Target, a YueH family protein from Staphylococcus auricularis: MKIRALPDAFNHARTYMMHHPDAHVYLIAIPDFEWSIELAEDASQNDVEETLVLHLFSEMDEPQATLLASYISNWIFEDKGANE

Starting binder, a 118-residue nanobody: QVQLVESGGGLVQAGGSLRLSCVVSGSIPSSYLMGWYRQAPGKQRELVAAIDSAGETGYVDSVKGRFTISKDNAKKTVYLQMNSLKPEDTADYFCNLRNLRDPDLNVWGQGTQVTVSS

Modelled complex:
Amino acid sequence: MKIRALPDAFNHARTYMMHHPDAHVYLIAIPDFEWSIELAEDASQNDVEETLVLHLFSEMDEPQATLLASYISNWIFEDKGANE
Amino acid sequence: QVQLVESGGGLVQAGGSLRLSCVVSGSIPSSYLMGWYRQAPGKQRELVAAIDSAGETGYVDSVKGRFTISKDNAKKTVYLQMNSLKPEDTADYFCNLRNLRDPDLNVWGQGTQVTVSS
């Protein structure tokens, strides 16, 4: 499990990422937003980013959703590149 | 060039239903996000529902359970099924197609009016 603070635009909200290989998912949780999502580990970065935007529309406006989806998708693919 | 043409708007009584269509002409990118937005007089345009190239969907809370976005890839058409319509759903409805990694690809239709009478 890895932890990052989001950028200033999201008030440095603590974000948790867990890679669960046995379940074939990445779990992302942001407690300050009361929000979480499971993402398929074999999804492309474009697909992950699109999925994140779709699920963030109910939480924030479109520019913020797009920005946050980019941060999270980049983090997941940094993690993939670092191990495995 | 990609172009979007909406249709299916009209006047309907509260509690009624309408289905909007958005026909895409031109080359559709392999990765995209399409959505329906609406704008009431004097208000900002707001997202209603979106669908991606894989067919995954998202909705704003005000329309969940009432509106359904879907697509037909063979017809290059995205639909918005609107059920249990309320007067507050009265707006111009716009179709949008965009690619998140290509900021130059962001296309809007001309819109179709939906009016819900009480």

The site lay on a helical surface of the target between Gln45 and Asn74, where acidic and polar residues surround the hydrophobic Val53, Leu54 and Phe57. Nothing was tested at the bench: all structures and effects on binding were computed. Numbering is sequential along each chain, not by an antibody scheme. All substitutions were in the binder, and each step was compared with the baseline, the best design up to then.

## Step 1: positions 33 and 53

Valine went in place of Leu33 (CDR1) and arginine in place of Ser53 (CDR2). The starting design had no reliable pose, so neither old residue had known contacts. The variant ranked lower and was dropped. It too lacked a dependable pose, leaving no structural explanation.

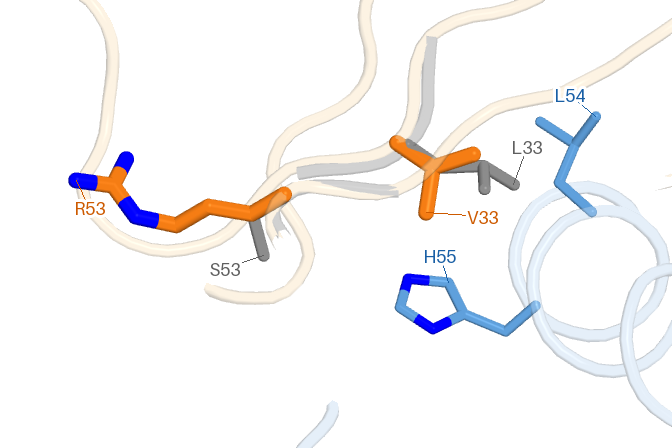
Valine in place of Leu33 and arginine in place of Ser53, with target Leu54 and His55 and the old binder laid onto the new pose (old side chains gray, new orange, target residues blue). Only one of the repeated predictions is pictured each time, with dashes for its possible hydrogen bonds; the description keeps to bonds found in a majority of the models.

## Step 2: positions 31 and 33

CDR1 received histidine in place of Ser31 and tyrosine in place of Leu33, again without known contacts. The calculation disfavored the pair, and the baseline stayed. The pose remained too uncertain to say why.

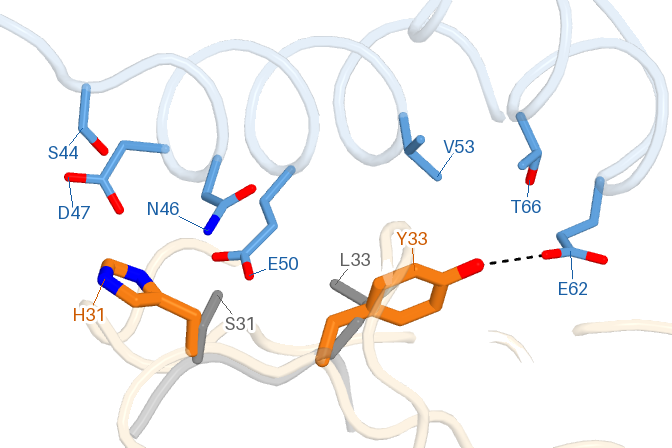
Histidine in place of Ser31 and tyrosine in place of Leu33, with target Asn46, Asp47, Glu50 and Val53.

## Step 3: positions 53 and 100

Glycine went in place of Ser53 and phenylalanine in place of Leu100 (CDR3), neither yet placed against the target. This design ranked far higher and became the baseline. A defined pose emerged, with Phe100 packed against target Glu49, Glu50, Val53 and Thr66 and its backbone hydrogen-bonded to target Asn46. Gly53 made no consistent contact. The ring probably anchored the binder by covering valine and the glutamates' nonpolar stems, though its effect was not isolated.

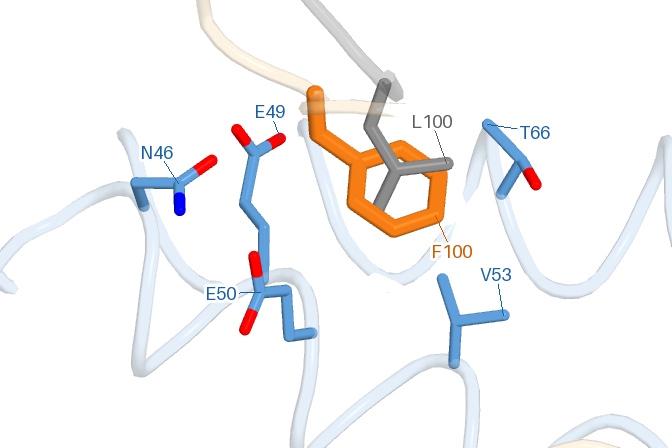
Phenylalanine in place of Leu100, with target Asn46, Glu49, Glu50, Val53 and Thr66.

## Step 4: positions 50 and 59

CDR2 took valine in place of Ala50, which rested on target Phe57, and phenylalanine in place of Tyr59, which grazed target Phe57 and Ser58. The pair was predicted to destabilize the complex and was discarded. The pose shifted: Val50 met target Pro63 and Leu67, while Phe59 brushed target Glu49 and Thr66. Branched valine may not have fitted alanine's space.

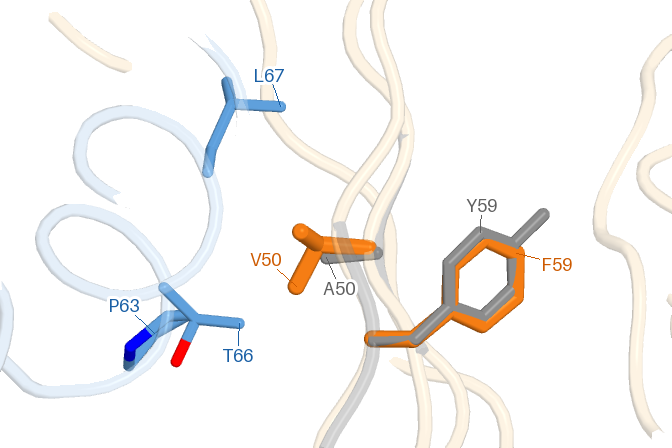
Valine in place of Ala50 and phenylalanine in place of Tyr59, with target Pro63, Thr66 and Leu67 and the old binder laid onto the new pose.

## Step 5: positions 33 and 58

Tyrosine went in place of Leu33, which lightly touched target Glu50, Val53 and Leu54, and leucine in place of Gly58, at the edge of target Leu54 and Phe57. The result was a far poorer predicted binder and was not kept. No reliable pose survived, perhaps because of a buried hydroxyl at 33 or crowding at 58.

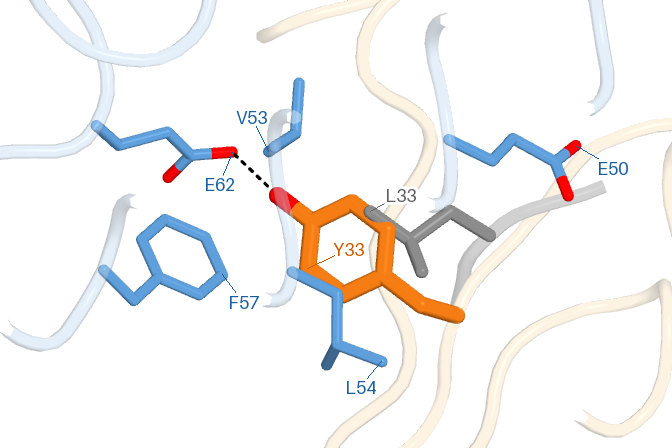
Tyrosine in place of Leu33, with target Glu50, Val53, Leu54 and Phe57.

## Step 6: positions 33 and 52

This step put serine in place of Leu33, with those same light contacts, and phenylalanine in place of Asp52, which sat near the like-charged target Glu50. The calculation strongly disfavored it, so the baseline held. The pose became uncertain. Lost hydrophobic cover at 33 or excess bulk at 52 may have outweighed any relief of repulsion.

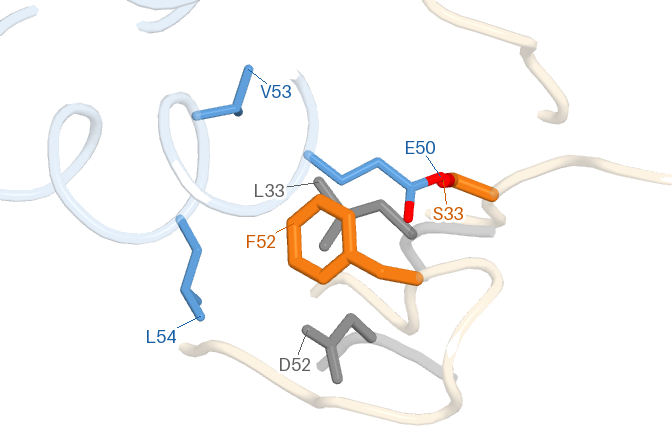
Serine in place of Leu33 and phenylalanine in place of Asp52, with target Glu50, Val53 and Leu54.

## Step 7: positions 33 and 54

Phenylalanine went in place of the loosely contacting Leu33, and tryptophan in place of Ala54, which had no consistent contact. The pair was predicted to stabilize the complex and was carried forward. Phe33 packed against target Glu50, Val53 and Leu54, while Trp54 lay against and hydrogen-bonded to target Asp47. Binder Asp52 reached target Leu54, and binder Gly53 gained a backbone hydrogen bond to target Glu50, although binder Ser31 lost its hydrogen bonds. Fuller packing by either ring could explain the gain.

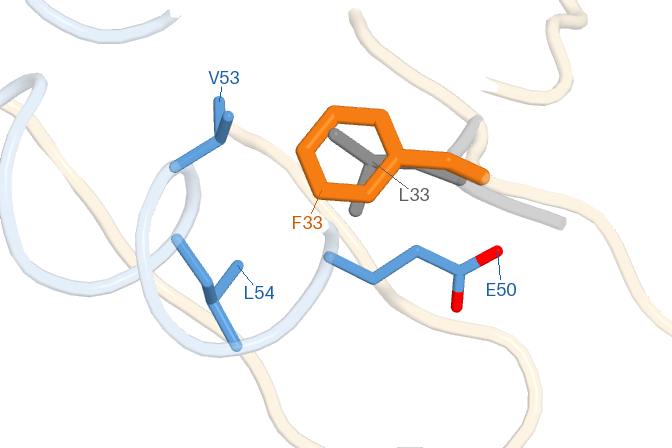
Phenylalanine in place of Leu33, with target Glu50, Val53 and Leu54.

## Step 8: positions 52 and 100

Phenylalanine went in place of Asp52, which lay against target Glu50 and Leu54, and alanine in place of Phe100, which covered target Glu49, Glu50, Val53 and Thr66. The variant ranked far lower and was dropped. It had no dependable pose. A methyl group could hardly replace the ring's packing, though Phe52 may also have interfered.

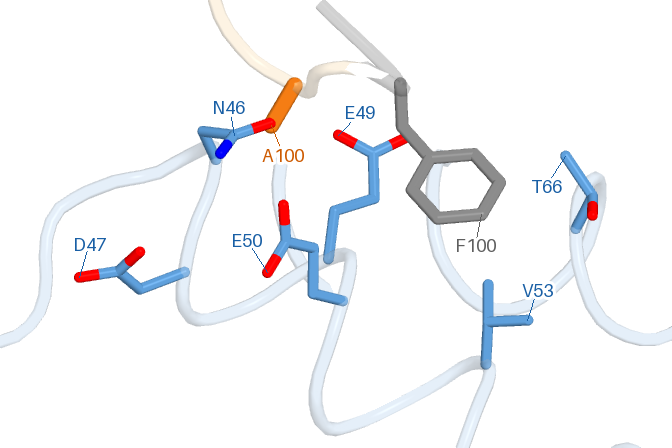
Alanine in place of Phe100, with target Glu49, Glu50, Val53 and Thr66 and the variant laid onto the earlier pose.

## Step 9: positions 32 and 53

Glycine went in place of Tyr32, which grazed target Glu50, and serine in place of Gly53, whose backbone hydrogen-bonded to that glutamate. The calculation favored this design, making it the baseline. Gly32 still only brushed target Glu50, but Ser53 kept the backbone bond and added another, a plausible source of the gain since hydroxyls pair well with carboxylates. Binder Phe100 regained its backbone bond to target Asn46, while binder Trp54 lost its bond to target Asp47.

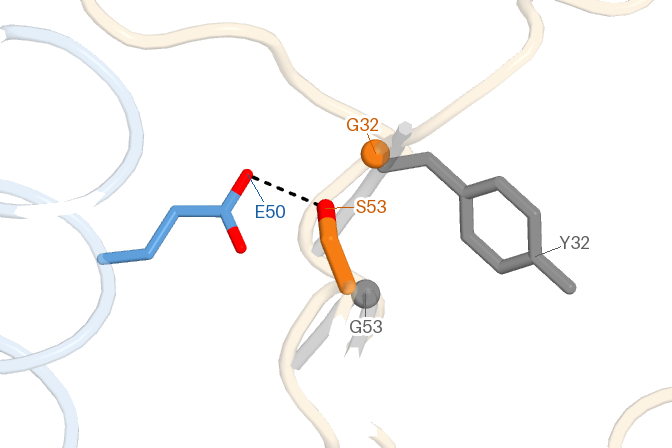
Glycine in place of Tyr32 and serine in place of Gly53, with target Glu50.

## Step 10: positions 57 and 101

Serine went in place of Thr57, which skimmed target Leu54, and tyrosine in place of Arg101, which packed against target Gln45 and Asn46 and formed a salt bridge with target Glu49. The substitutions were expected to hurt and were not kept. Ser57 and Tyr101 preserved those contacts except the salt bridge, whose loss was the likely cost.

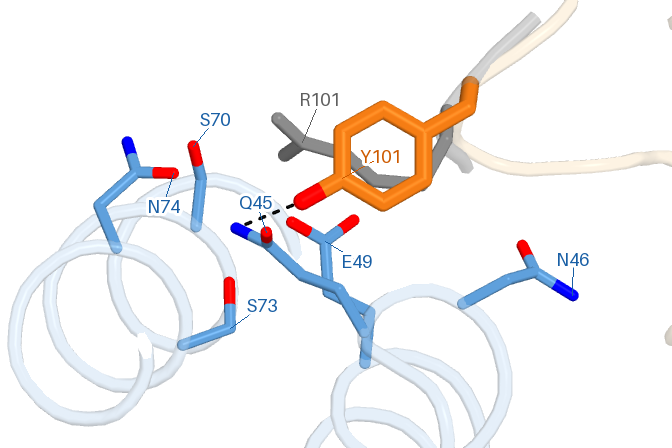
Tyrosine in place of Arg101, with target Gln45, Asn46 and Glu49.

## Step 11: positions 32 and 100

Tyrosine went in place of Gly32, beside target Glu50, and proline in place of Phe100, with its ring packing and backbone bond to target Asn46. The calculation heavily disfavored the variant, which was discarded. No reliable pose remained. Tyr32 had been compatible with a pose earlier, so suspicion fell on proline, which lacks both an aromatic ring and a backbone NH.

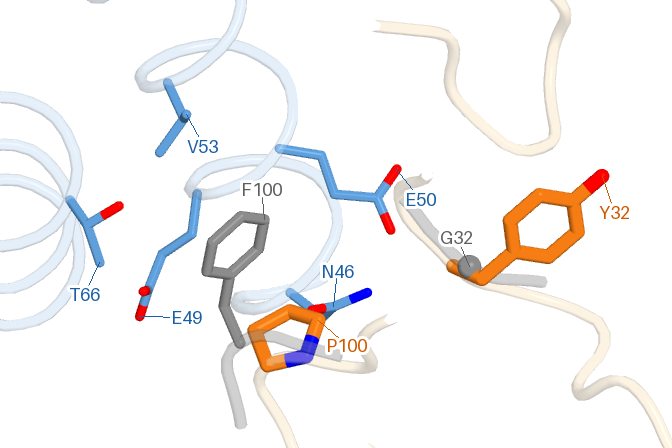
Tyrosine in place of Gly32 and proline in place of Phe100, with target Asn46, Glu50 and Val53 and the variant laid onto the earlier pose.

## Step 12: positions 50 and 52

CDR2 received serine in place of Ala50, against target Phe57, and alanine in place of Asp52, against target Leu54 and near target Glu50. The pair was predicted to destabilize the complex greatly, and the baseline stood. Ser50 still met target Phe57, Ala52 only grazed its former neighbors, and binder Trp54 and Glu56 gained packing. The contacts did not readily explain so large a drop.

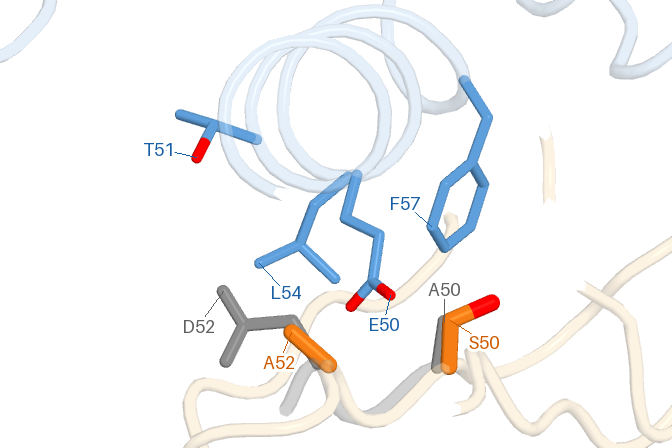
Serine in place of Ala50 and alanine in place of Asp52, with target Glu50, Leu54 and Phe57.

## Step 13: positions 56 and 101

Arginine went in place of Glu56, which brushed target Leu54, and threonine in place of Arg101, the partner of target Glu49. This poorer predicted binder was set aside. Arg56 packed against and hydrogen-bonded to target Thr51, and Thr101 still met target Gln45 and Asn46. The new contact apparently did not repay the lost salt bridge.

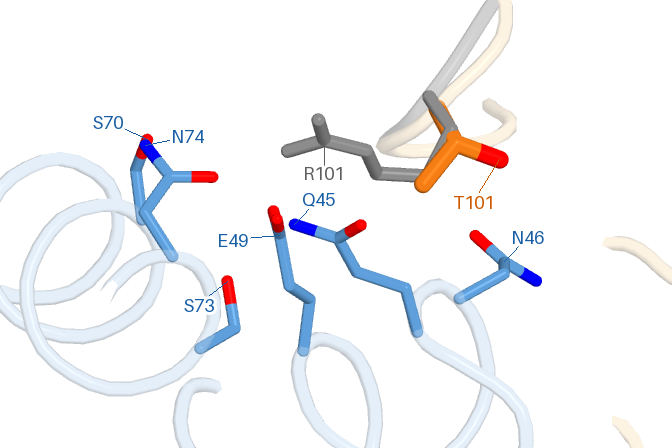
Threonine in place of Arg101, with target Gln45, Asn46 and Glu49.

## Step 14: positions 100 and 101

CDR3 took asparagine in place of Phe100 and leucine in place of Arg101, which together spanned target Gln45 to Val53 and reached target Thr66. The variant ranked much lower and was dropped. Asn100 packed only against target Glu49, and Leu101 only against target Asn46. Losing ring packing, backbone bond and salt bridge together probably outweighed new hydrogen bonds from binder Trp54 and Arg98.

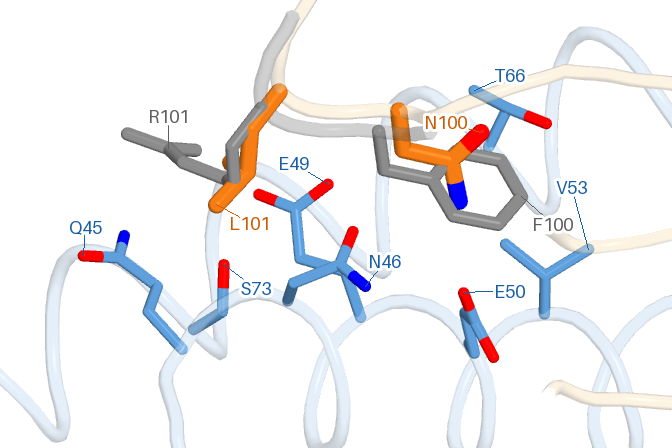
Asparagine in place of Phe100 and leucine in place of Arg101, with target Asn46, Glu49 and Val53.

## Step 15: positions 33 and 100

Leucine went in place of both Phe33 and Phe100, which shared target Glu50 and Val53. The calculation disfavored this, leaving the baseline unchanged. Leu33 kept the same partners, but Leu100 lost target Thr66 and the backbone bond to target Asn46, and binder Tyr37 stopped packing against target Glu62. Despite some new contacts elsewhere, leucine seemed to fill the site less well.

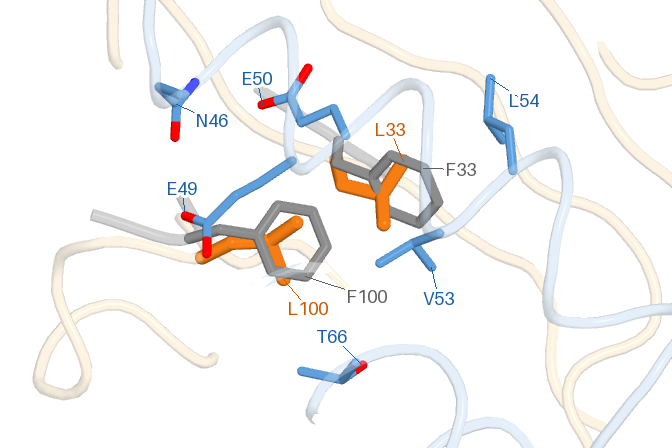
Leucine in place of Phe33 and Phe100, with target Glu50, Val53, Leu54 and Thr66.

## Step 16: positions 32 and 100

Phenylalanine went in place of Gly32, at the fringe of target Glu50, and leucine in place of Phe100, over target Val53 and its neighbors. The pair was expected to hurt and was not adopted. Phe32 added no packing, and Leu100 again missed target Asn46 and Thr66, suggesting that a ring at 32 could not replace one at 100.

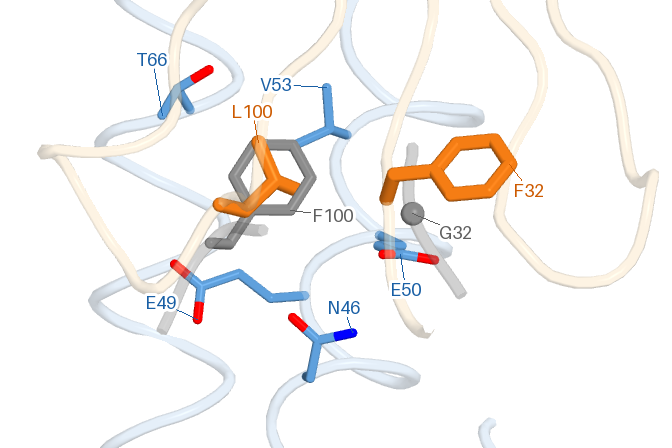
Phenylalanine in place of Gly32 and leucine in place of Phe100, with target Asn46, Glu50, Val53 and Thr66.

## Step 17: positions 100 and 101

Leucine went in place of Phe100, which reached target Thr66, and alanine in place of Arg101, which paired with target Glu49. This was a much poorer predicted binder and was discarded. Leu100 again fell short of target Thr66. Ala101 packed against target Asn46 and formed a backbone bond to it, but lost target Gln45 and the salt bridge, which probably deepened the drop relative to steps 15 and 16.

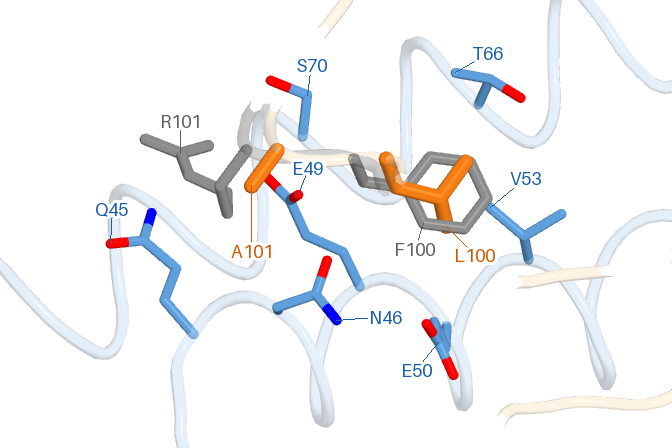
Leucine in place of Phe100 and alanine in place of Arg101, with target Gln45, Asn46, Glu49 and Thr66.

## Step 18: positions 98 and 99

Histidine went in place of Arg98, which formed a salt bridge with target Glu62, and glutamine in place of Asn99, which grazed target Asn46. The variant ranked lower, so the baseline remained. Gln99 behaved like asparagine, but His98 made no consistent contact, and binder Tyr37 lost its hydrogen bond to target Glu62. Histidine was probably too short and too weakly charged.

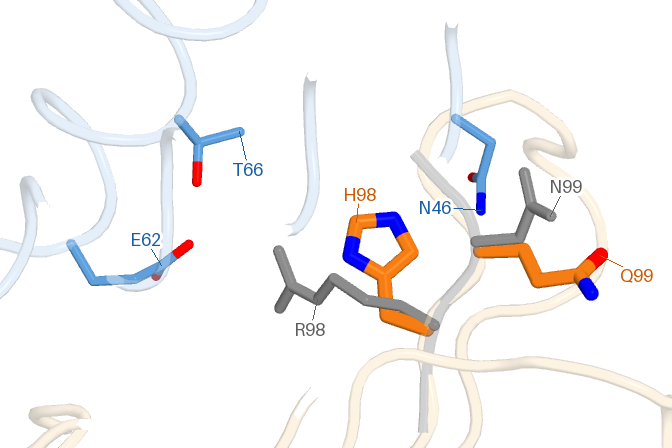
Histidine in place of Arg98 and glutamine in place of Asn99, with target Asn46 and Glu62.

## Step 19: positions 33 and 58

Histidine went in place of Phe33, packed against target Glu50, Val53 and Leu54, and isoleucine in place of Gly58, near target Leu54 and Phe57. The pair was predicted to destabilize the complex severely and was dropped. The pose became unreliable. As in step 5, a more polar ring at 33 or bulk at 58 could have been responsible.

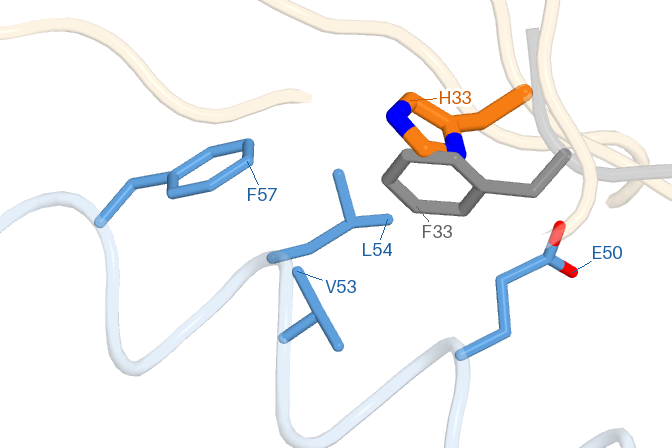
Histidine in place of Phe33, with target Glu50, Val53, Leu54 and Phe57.

## The resulting design

The best design overall came from step 9: QVQLVESGGGLVQAGGSLRLSCVVSGSIPSSGFMGWYRQAPGKQRELVAAIDSWGETGYVDSVKGRFTISKDNAKKTVYLQMNSLKPEDTADYFCNLRNFRDPDLNVWGQGTQVTVSS

It differed from the start by Gly32, Phe33, Trp54 and Phe100, ranked far higher, and had a confidently predicted interface.

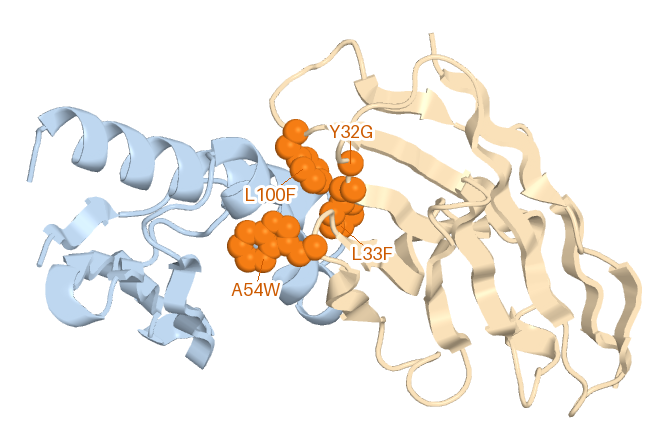
The final complex, with the target pale blue, the binder pale orange and side chains that differ from the start as orange spheres.

Although no substitution was tested alone, the predictions favored a hydrophobic center. Binder Phe100 and Phe33 covered target Val53 and its neighbors, while binder Ala50 and framework Leu47 and Val60 met target Phe57. Around that center, they favored partners for the target's glutamates: arginine at 101 for Glu49, serine at 53 for Glu50, and arginine at 98 with framework Tyr37 for Glu62. They argued against smaller or more polar residues at binder positions 33 and 100, and against losing either arginine. More tentatively, they favored keeping binder Ala50 and Gly58 small and retaining binder Asp52, since every variant that replaced it ranked far lower despite shedding a like charge.